Side-chain replacements in a minibinder against acyl-CoA thioesterase

Target sequence: MSEDAKPVSASRLVLAQEMTPQDANPAGNVHGGNIMKLADSAAGVVSIRHSGRNCVTAAVDHFEFHAPVYVGNLVTLYASLNYVGRTSMEVGVRVEAEDPRTGKKTHTNSSYILMVALDDDGRPVEVPRLILETEEDRRRNEKARQRAIARRERKVRGTPDANPGTR

Starting binder, 84 residues: SRRLDRALARIYSFALDRSGGFFSETVRARQRRRLRRLVYAPGARDDAERRRRFRRIARALLEAIFGDDDRIEEVIDRFERAAR

Predicted starting complex, target first:
């Protein structure tokens, strides 16, 4: 049945917003936290579309700005599922900034947001399987699997050293 | 009680810190509100049920990150004790 599995394309989201002075510091550089808020919102929508459930953010795996974002830029977020587990989902969010006066676009950030589907009692619930339709879907799925393995290996090897003086 | 709300916020911050630590204050605050609504939903009529919801939600978050790991229960127990 369709509720047993859904394709990547069924939950995909494109979200766009013009950056205003409220989003930025006095110099006109948009705060990265505002971009992260949009990315989290996009991941929320994608995961809810796929699961049909309330979803919460468990973690962000890799978040790094490659270029600044300025007031007046059009920020576009491309969000899609990379991977689903039993009750969890990884949403990939690519962020581009466009100067609408020139049409120049810059890849500013990618993030991988781990979402968990919950029922009204706070219990995790199973989500549909993910149908990989394209080679790009398969490539992103494999990379997401590697990220999940890396997260688990980091934890299994123990708690990070709490002594910051080692450098 | 407010102690469970604080404990849930601390578990969420613990999970975020283990995932790279780049969430803004705004995202953290928003997620804390969502988690609080689940713990204090109308169906959670007493502190015992709120504690059960706290543990379920905390486990779901930590298991999503770390998989099945016995240390997850220790972490949950630690934060729950601090909430009392």
């Amino acid at each position: 049945m369709s509720e047993d599995a859904k394709p990547v394309s069924a939950s995909r989201l494109v979200l766009a917003q013009e950056m205003t002075p409220q989003d930025a510091n006095p110099a006109g550089n948009v705060h990265g936290g505002n971009i992260m808020k949009l990315a989290d919102s996009a991941a929320g929508v994608v995961s809810i579309r796929h699961s049909g459930r309330n979803c919460v953010t468990a973690a962000v795996d890799h978040f790094e700005f490659h270029a600044p974002v300025y007031v007046g830029n059009l920020v576009t977020l491309y969000a899609s599922l990379n991977y689903v587990g039993r009750t969890s989902m990884e949403v990939g969010v690519r962020v581009e900034a466009e100067d609408p006066r020139t049409g120049k676009k810059t890849h500013t950030n990618s993030s991988y947001i781990l979402m968990v589907a919950l029922d009204d009692d706070g219990r995790p619930v199973e989500v549909p399987r993910l149908i990989l339709e394209t080679e790009e879907d398969r490539r992103r799925n494999e990379k997401a699997r590697q990220r999940a393995i890396a997260r688990r290996e980091r934890k299994v090897r123990g708690t990070p050293d709490a002594n910051p003086g080692t450098r | 009680s407010r102690r469970l709300d604080r404990a849930l916020a601390r578990i969420y911050s613990f999970a975020l810190d283990r995932s790279g630590g780049f969430f803004s204050e705004t995202v953290r605050a928003r997620q804390r509100r969502r988690l609080r609504r689940l713990v204090y939903a109308p169906g959670a009529r007493d502190d015992a049920e709120r504690r059960r919801r706290f543990r379920r939600i905390a486990r779901a978050l930590l298991e999503a990150i770390f998989g099945d790991d016995d240390r997850i229960e220790e972490v949950i127990d630690r934060f729950e004790r601090a909430a009392r």

The site on this thioesterase includes a helix bearing M36, K37, D40 and S41, a strand from C55 to D61, a loop from L118 to P124, and a stretch starting around R151. Nothing here is measured; every structure and effect is predicted. Each variant is built on the best design so far, the baseline, and compared with it. Replacements always refer to the binder.

1. F22→D and A64→G alter a loop residue touching target F63 and a helix 3 residue touching target L114. The predicted effect on binding is a large reduction. No reliable bound structure emerges. Both replacements remove nonpolar surface, and glycine can loosen a helix, so either could be responsible.

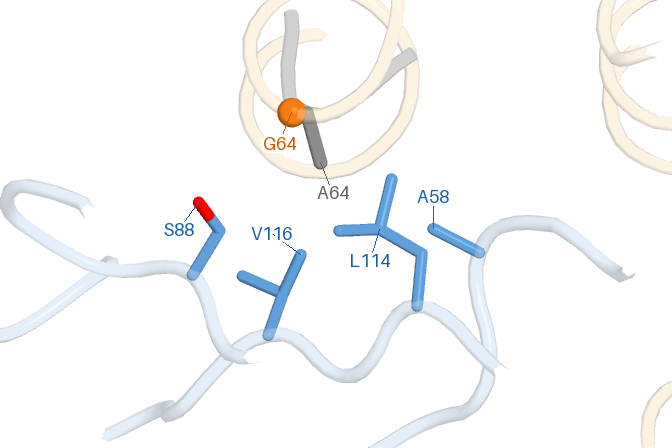
A64→G near target A58, S88, L114 and V116, with the old side chain gray, the new orange and the target blue. Each close-up shows one of several predicted models, with close polar atoms joined by dashes; the text goes by what most predictions agree on, which may be fewer bonds.

2. I72→T changes a helix 4 residue with no consistent target contact. In silico, affinity is on par with the baseline, which stays. Threonine makes no lasting contact either, probably explaining why the added polarity matters little.

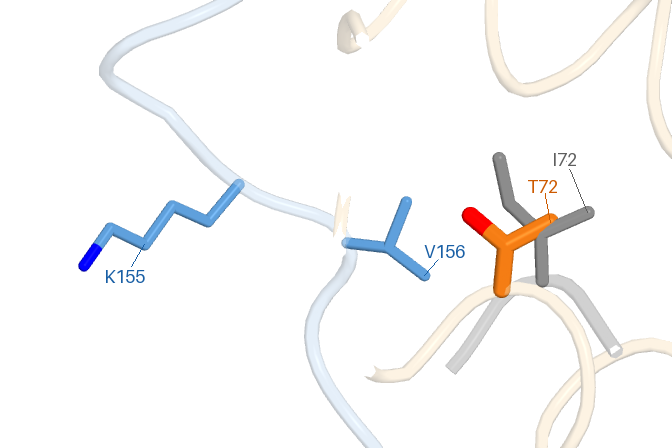
I72→T with target K155 and V156.

3. F23→L, R56→Y and F66→E come together. Loop residue F23 rests on target T57 and V60. In helix 3, R56 hydrogen-bonds to the target's D121 backbone and lies against its R123, while F66 meets its K155. This binder is predicted to grip worse. L23 touches target A59 and V60, and E66 stays by K155. Y56 removes the like-charge pairing with R123 but loses the hydrogen bond. That loss, or the missing ring at 66, may be the cost.

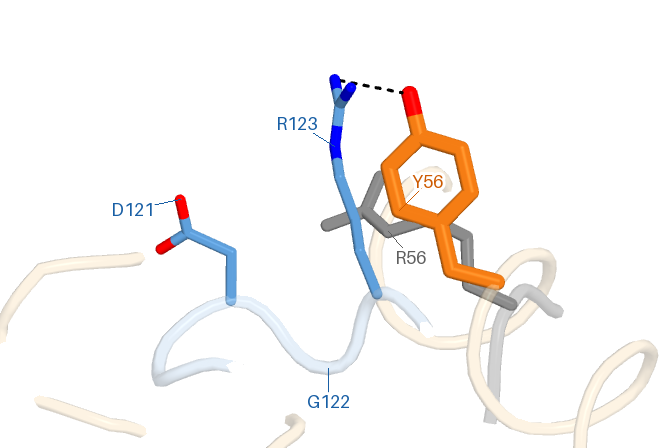
R56→Y with target D121, G122 and R123.

4. Q31→H and R34→I are in helix 2, where Q31 hydrogen-bonds to the target's T57 backbone, and R34 to its N54 and C55 backbone. The computed effect is neutral, and neither is kept. H31 retains the backbone bond, adds bonds to target D40 and T57, and touches V56. I34 trades its hydrogen bonds for contact with the same valine. A gain and a loss may be cancelling.

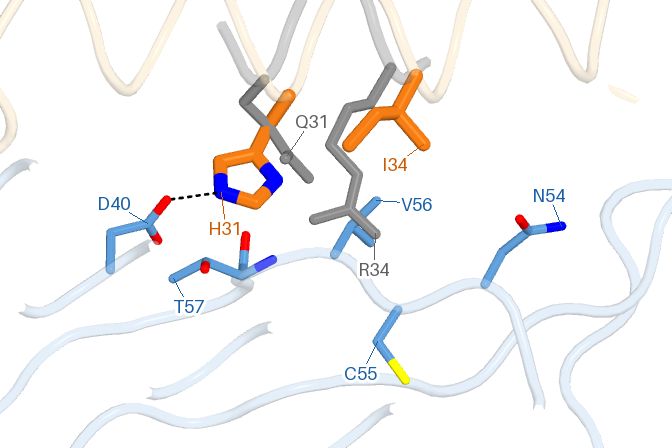
Q31→H and R34→I with target D40 and N54 through T57.

5. A60→F enlarges a helix 3 residue that sits against target P124. Predicted affinity falls far below the baseline, and the model cannot place the binder with confidence. Most likely a phenyl ring does not fit where a methyl group lets the helix approach the target's loop.

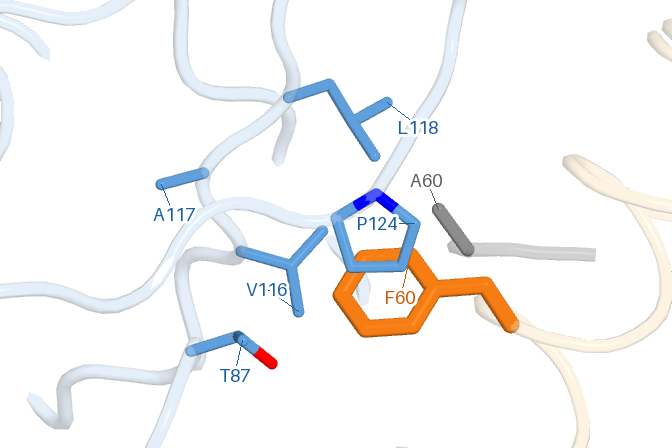
A60→F with target V116, L118 and P124.

6. R53→K changes a helix 3 arginine that forms a salt bridge with target D121 and a hydrogen bond to the D120 backbone. The modelled grip is worse. Lysine still touches D121 but makes neither bond. Charge alone seems insufficient here: arginine reaches farther and has more hydrogen-bond donors.

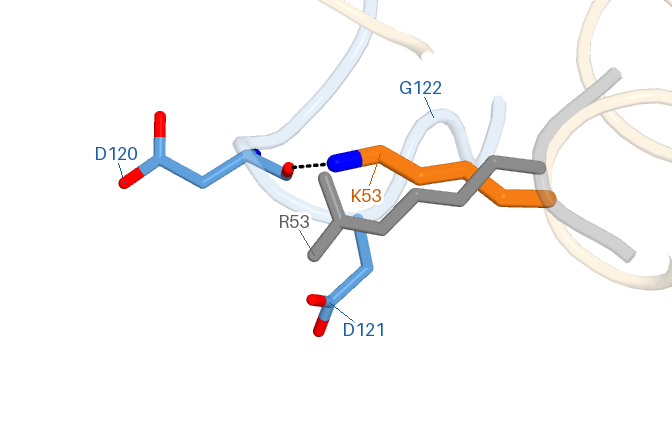
R53→K with target D120, D121 and G122.

7. R34→A and R56→N remove the arginines that bond to target N54 and C55, and to the target's D121 backbone, respectively. The expected effect is a reduction in binding. N56 preserves its backbone bond and touches target G122 and R123, whereas A34 holds no steady contact. This suggests position 34 is the problem, although the pair is not separated.

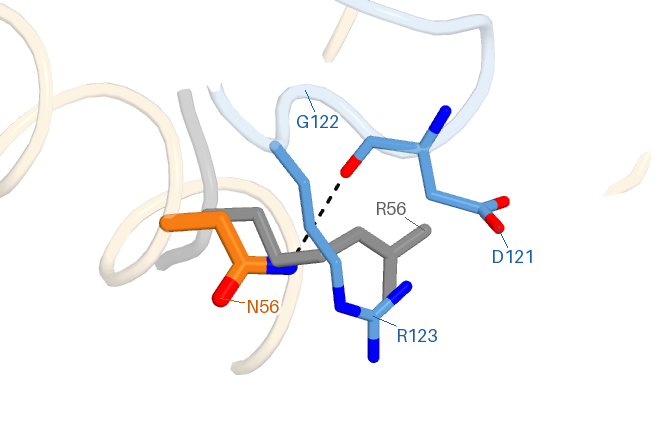
R56→N with target D121, G122 and R123.

8. F22→W, I65→Y and F66→D replace residues touching, in order, target F63, A58 with A59, and K155. In silico, affinity declines. W22 and D66 keep their partners, while Y65 leaves target A58 and reaches R151. Tyrosine may be too bulky against the strand. This is also another weaker variant with an acid at 66, despite the neighboring target lysine.

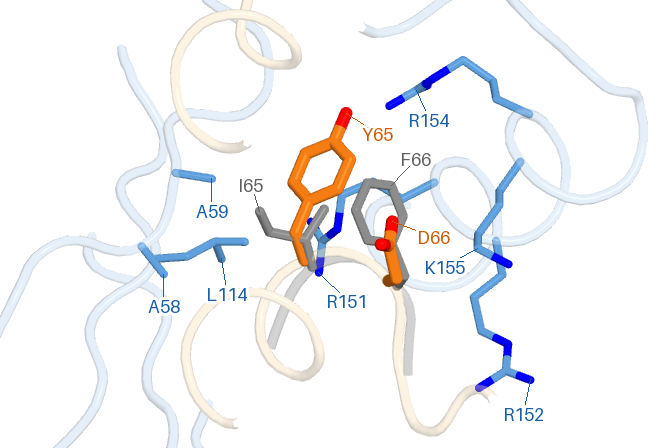
I65→Y and F66→D with target A58, A59, R151 and K155.

9. F23→M and R30→Q alter the ring on target T57 and V60, and a helix 2 arginine that pairs with target D40 and bonds to S41. The predicted grip is about the same, so the baseline stands. M23 only grazes the strand, but Q30 hydrogen-bonds to both D40 and S41 and touches target K37. Neutral hydrogen bonds can apparently stand in for this salt bridge.

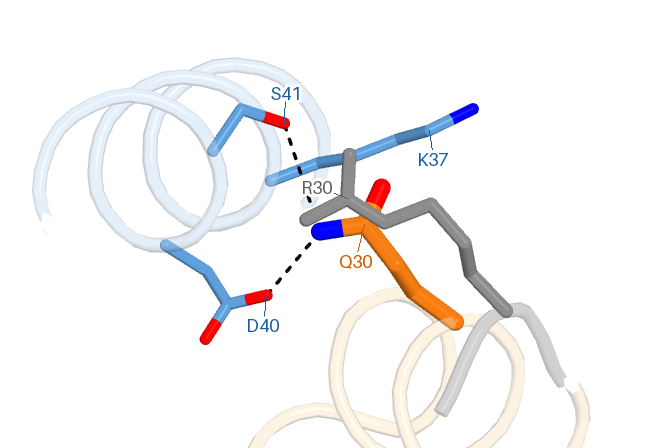
R30→Q with target K37, D40 and S41.

10. F23→Y adds a hydroxyl to that same ring on target T57 and V60. The computed effect is neutral, and it is not adopted. Tyrosine keeps V60 and exchanges T57 for target M36, seemingly an even trade.

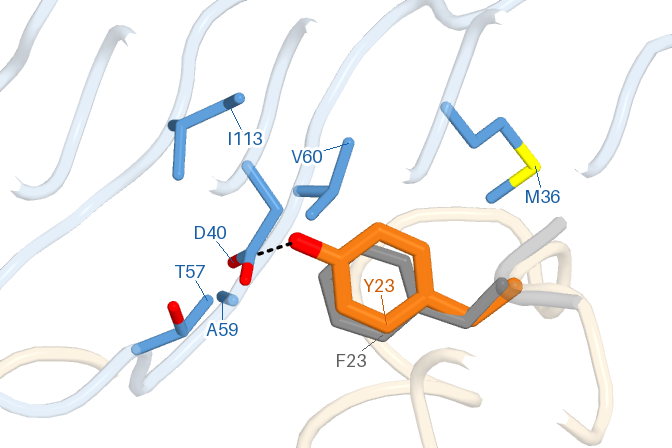
F23→Y with target M36, T57 and V60.

11. R53→I and I65→L change the partner of target D120 and D121, and the isoleucine on target A58 and A59. Modelled affinity drops sharply. I53 merely brushes D121, and L65 only skims target A59, L114 and R151. Losing the salt bridge fits the lysine result, and leucine's different branching may add a poorer fit.

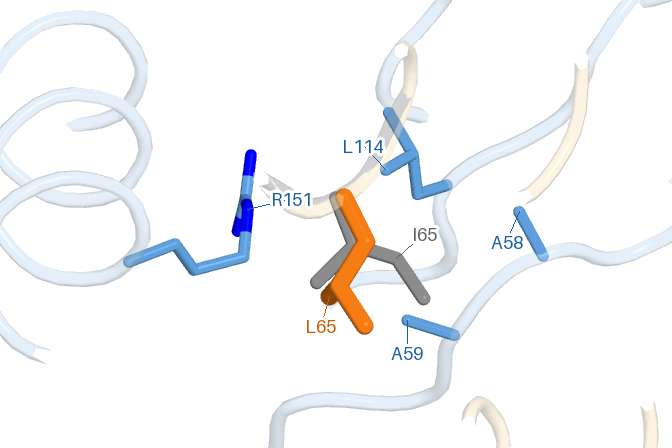
I65→L with target A58, A59, L114 and R151.

12. L38→A, F54→Q and R56→N are combined. L38, in helix 2, lightly touches target N54, V56 and L118; F54, in helix 3, has no regular target contact; R56 bonds to the target's D121 backbone. This binder is predicted to grip far worse, with no dependable docking. Removing two large hydrophobic side chains might undermine the binder's own fold, but no contacts are available to check that.

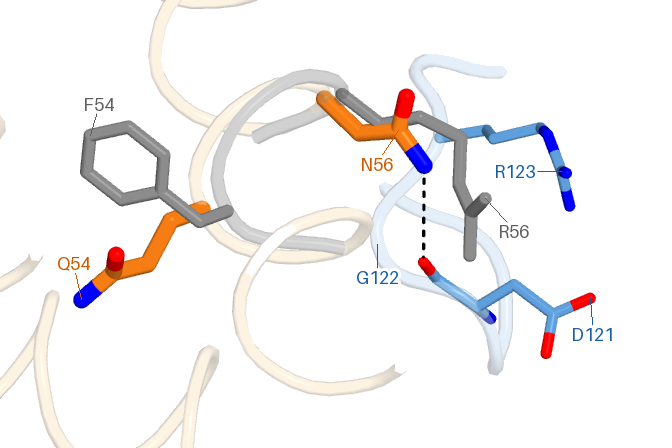
R56→N and F54→Q with target D121, G122 and R123.

13. L38→Q alone changes the leucine grazing target N54, V56 and L118. The predicted effect is a reduction in binding. Glutamine actually makes firmer contact with L118, so the contacts do not explain the result. A polar amide may be unwelcome in these nonpolar surroundings.

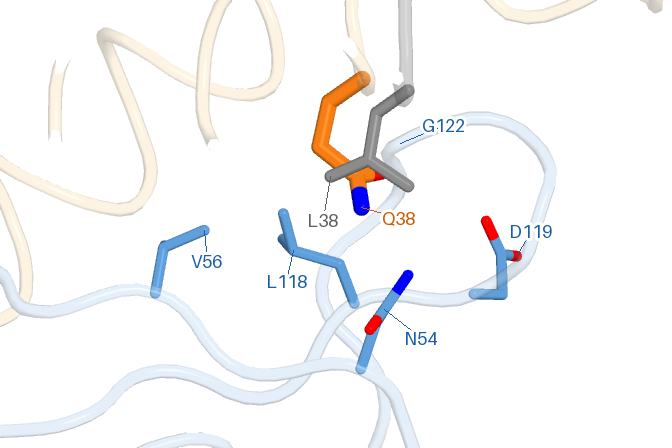
L38→Q with target N54, V56 and L118.

14. F23→L and L38→I revisit the ring on target T57 and V60 and the leucine near target V56 and L118. In silico, affinity improves, and both enter the baseline. L23 keeps V60, while I38 lightly touches target N54, L118 and D120 through G122. Binder Q31 gains a hydrogen bond to T57, though binder R53 loses its bond to the D120 backbone. Better shape fit is plausible, but neither replacement can be credited alone.

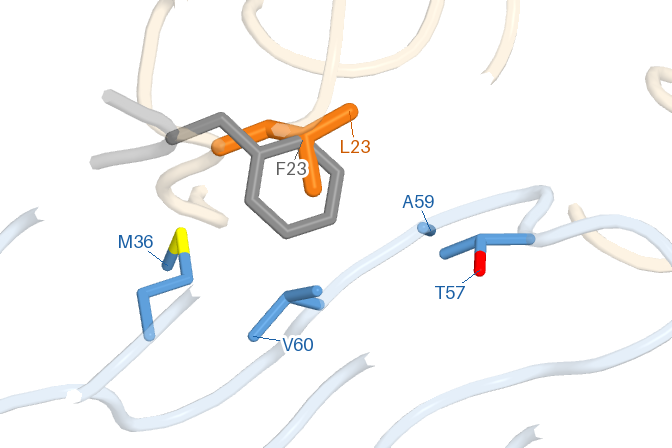
F23→L with target M36, T57, A59 and V60.

15. L61→Y and F66→Y change helix 3 residues that, in the starting design, touch target A58 and K155. The modelled grip is far worse, and no trustworthy complex forms. Tyrosine at 61 could crowd the strand, though the extra hydroxyl at 66 cannot be ruled out.

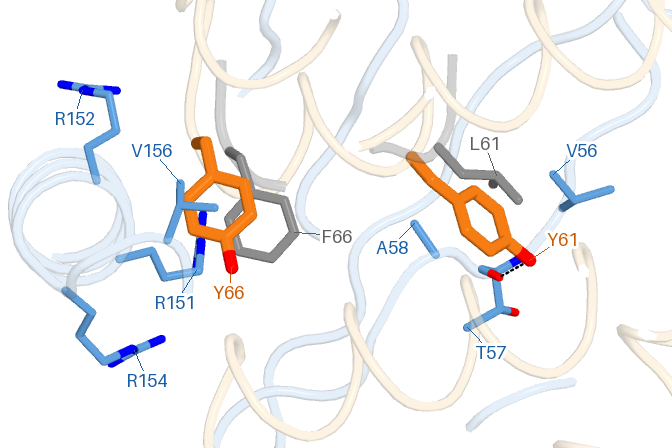
L61→Y and F66→Y with target A58, R154 and V156.

16. Q31→H returns by itself, with Q31 now hydrogen-bonding to target D40 and to T57's side chain and backbone. The predicted effect is an improvement, and it is carried forward. Histidine keeps those bonds and adds close contact with target D40 and V56, so its flat ring probably fills the space better. R34→I may have masked this benefit in variant 4, although the baseline also differed.

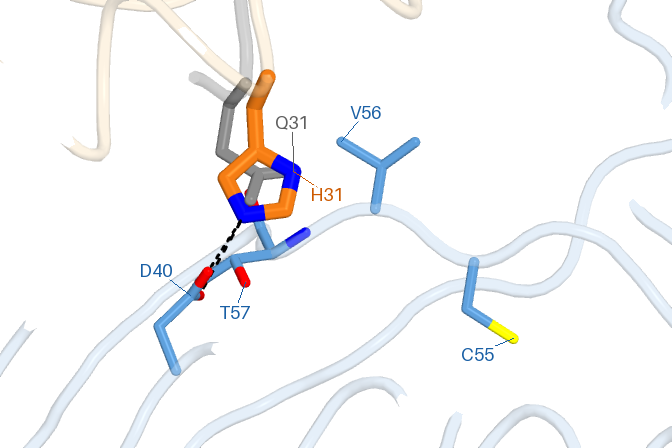
Q31→H with target D40, C55, V56 and T57.

17. L16→I, V75→T and R78→Q alter three glancing contacts: helix 1's L16 with target T57 through A59, and helix 4's V75 and R78 with target V156 and T159. Computed affinity improves, and all three join the baseline. I16 settles against T57 and A58, T75 against V156, and Q78 against T159. Firmer contact at these spots probably helps, but their shares are unknown.

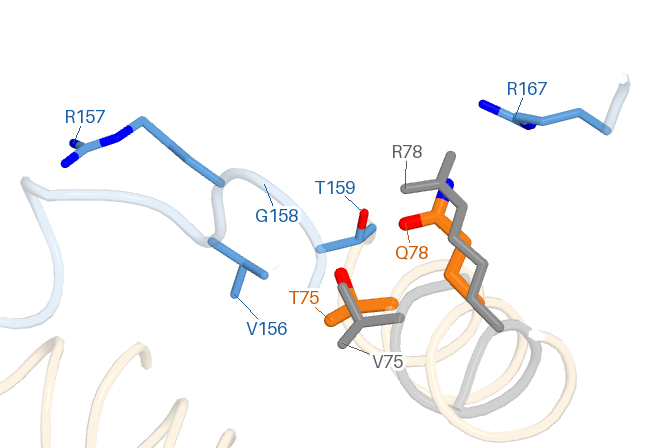
R78→Q and V75→T with target V156 and T159.

18. I16→P, R30→W and H31→F replace the contact with target T57 and A58, the salt bridge to target D40, and the hydrogen bonds to D40 and T57. This binder is predicted to grip far worse. It shifts on the target, with P16 just grazing the surface, W30 against target K37, and F31 touching D40, T57 and V60 without hydrogen bonds. Lost polar bonds and a proline disrupting helix 1 are both likely contributors.

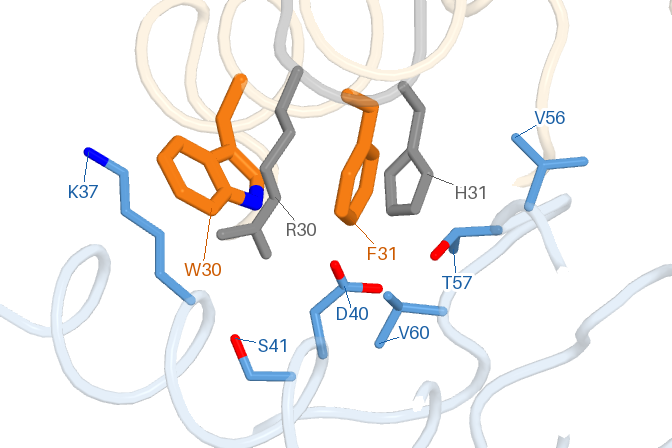
H31→F and R30→W with target K37, D40, T57 and V60.

The best design is variant 17, carrying L16→I, F23→L, Q31→H, L38→I, V75→T and R78→Q. It is predicted to bind far better than the start, with a confidently modelled interface.

Final sequence: SRRLDRALARIYSFAIDRSGGFLSETVRARHRRRLRRIVYAPGARDDAERRRRFRRIARALLEAIFGDDDRIEETIDQFERAAR

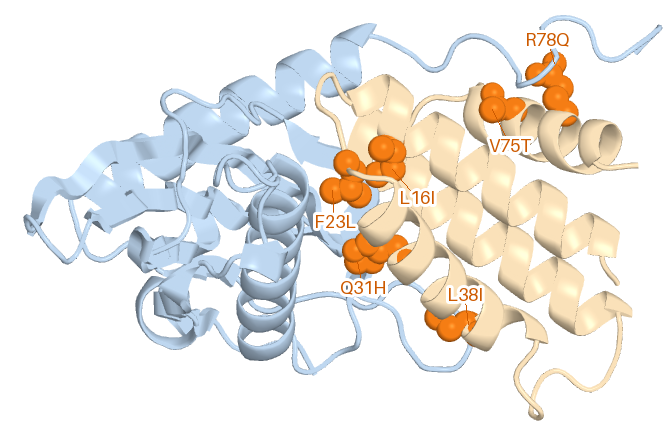
The final complex, with the target pale blue, the binder pale orange and the changed side chains as orange spheres.

Along the target's V56 to V60 strand, the predictions favor aliphatic side chains: binder I16, L23, L35, L61 and I65. Position 23 also tolerates aromatics, while variants altering 61 or 65 fare worse, always alongside other replacements. Binder Y12, S19 and G21 add hydrogen bonds to the strand's backbone.

The favored polar anchors are histidine at binder 31, bridging target D40 and T57, and arginine at 53, paired with target D121. Position 30 appears to want a hydrogen-bonding partner for D40, and 56 one for the D121 backbone. Along the target's R154 to P160 stretch, the best model uses binder F14, F66 and F79 with polar D69, T75 and Q78.

The clearest things to avoid, by prediction, are a bulky ring at binder 60 against target P124, lysine at 53, and glutamine at 38, where a branched hydrophobic residue does better. Acids at 66, proline at 16 and side chains unable to hydrogen-bond at 30 or 31 are also suspect, though that evidence comes only from combined replacements.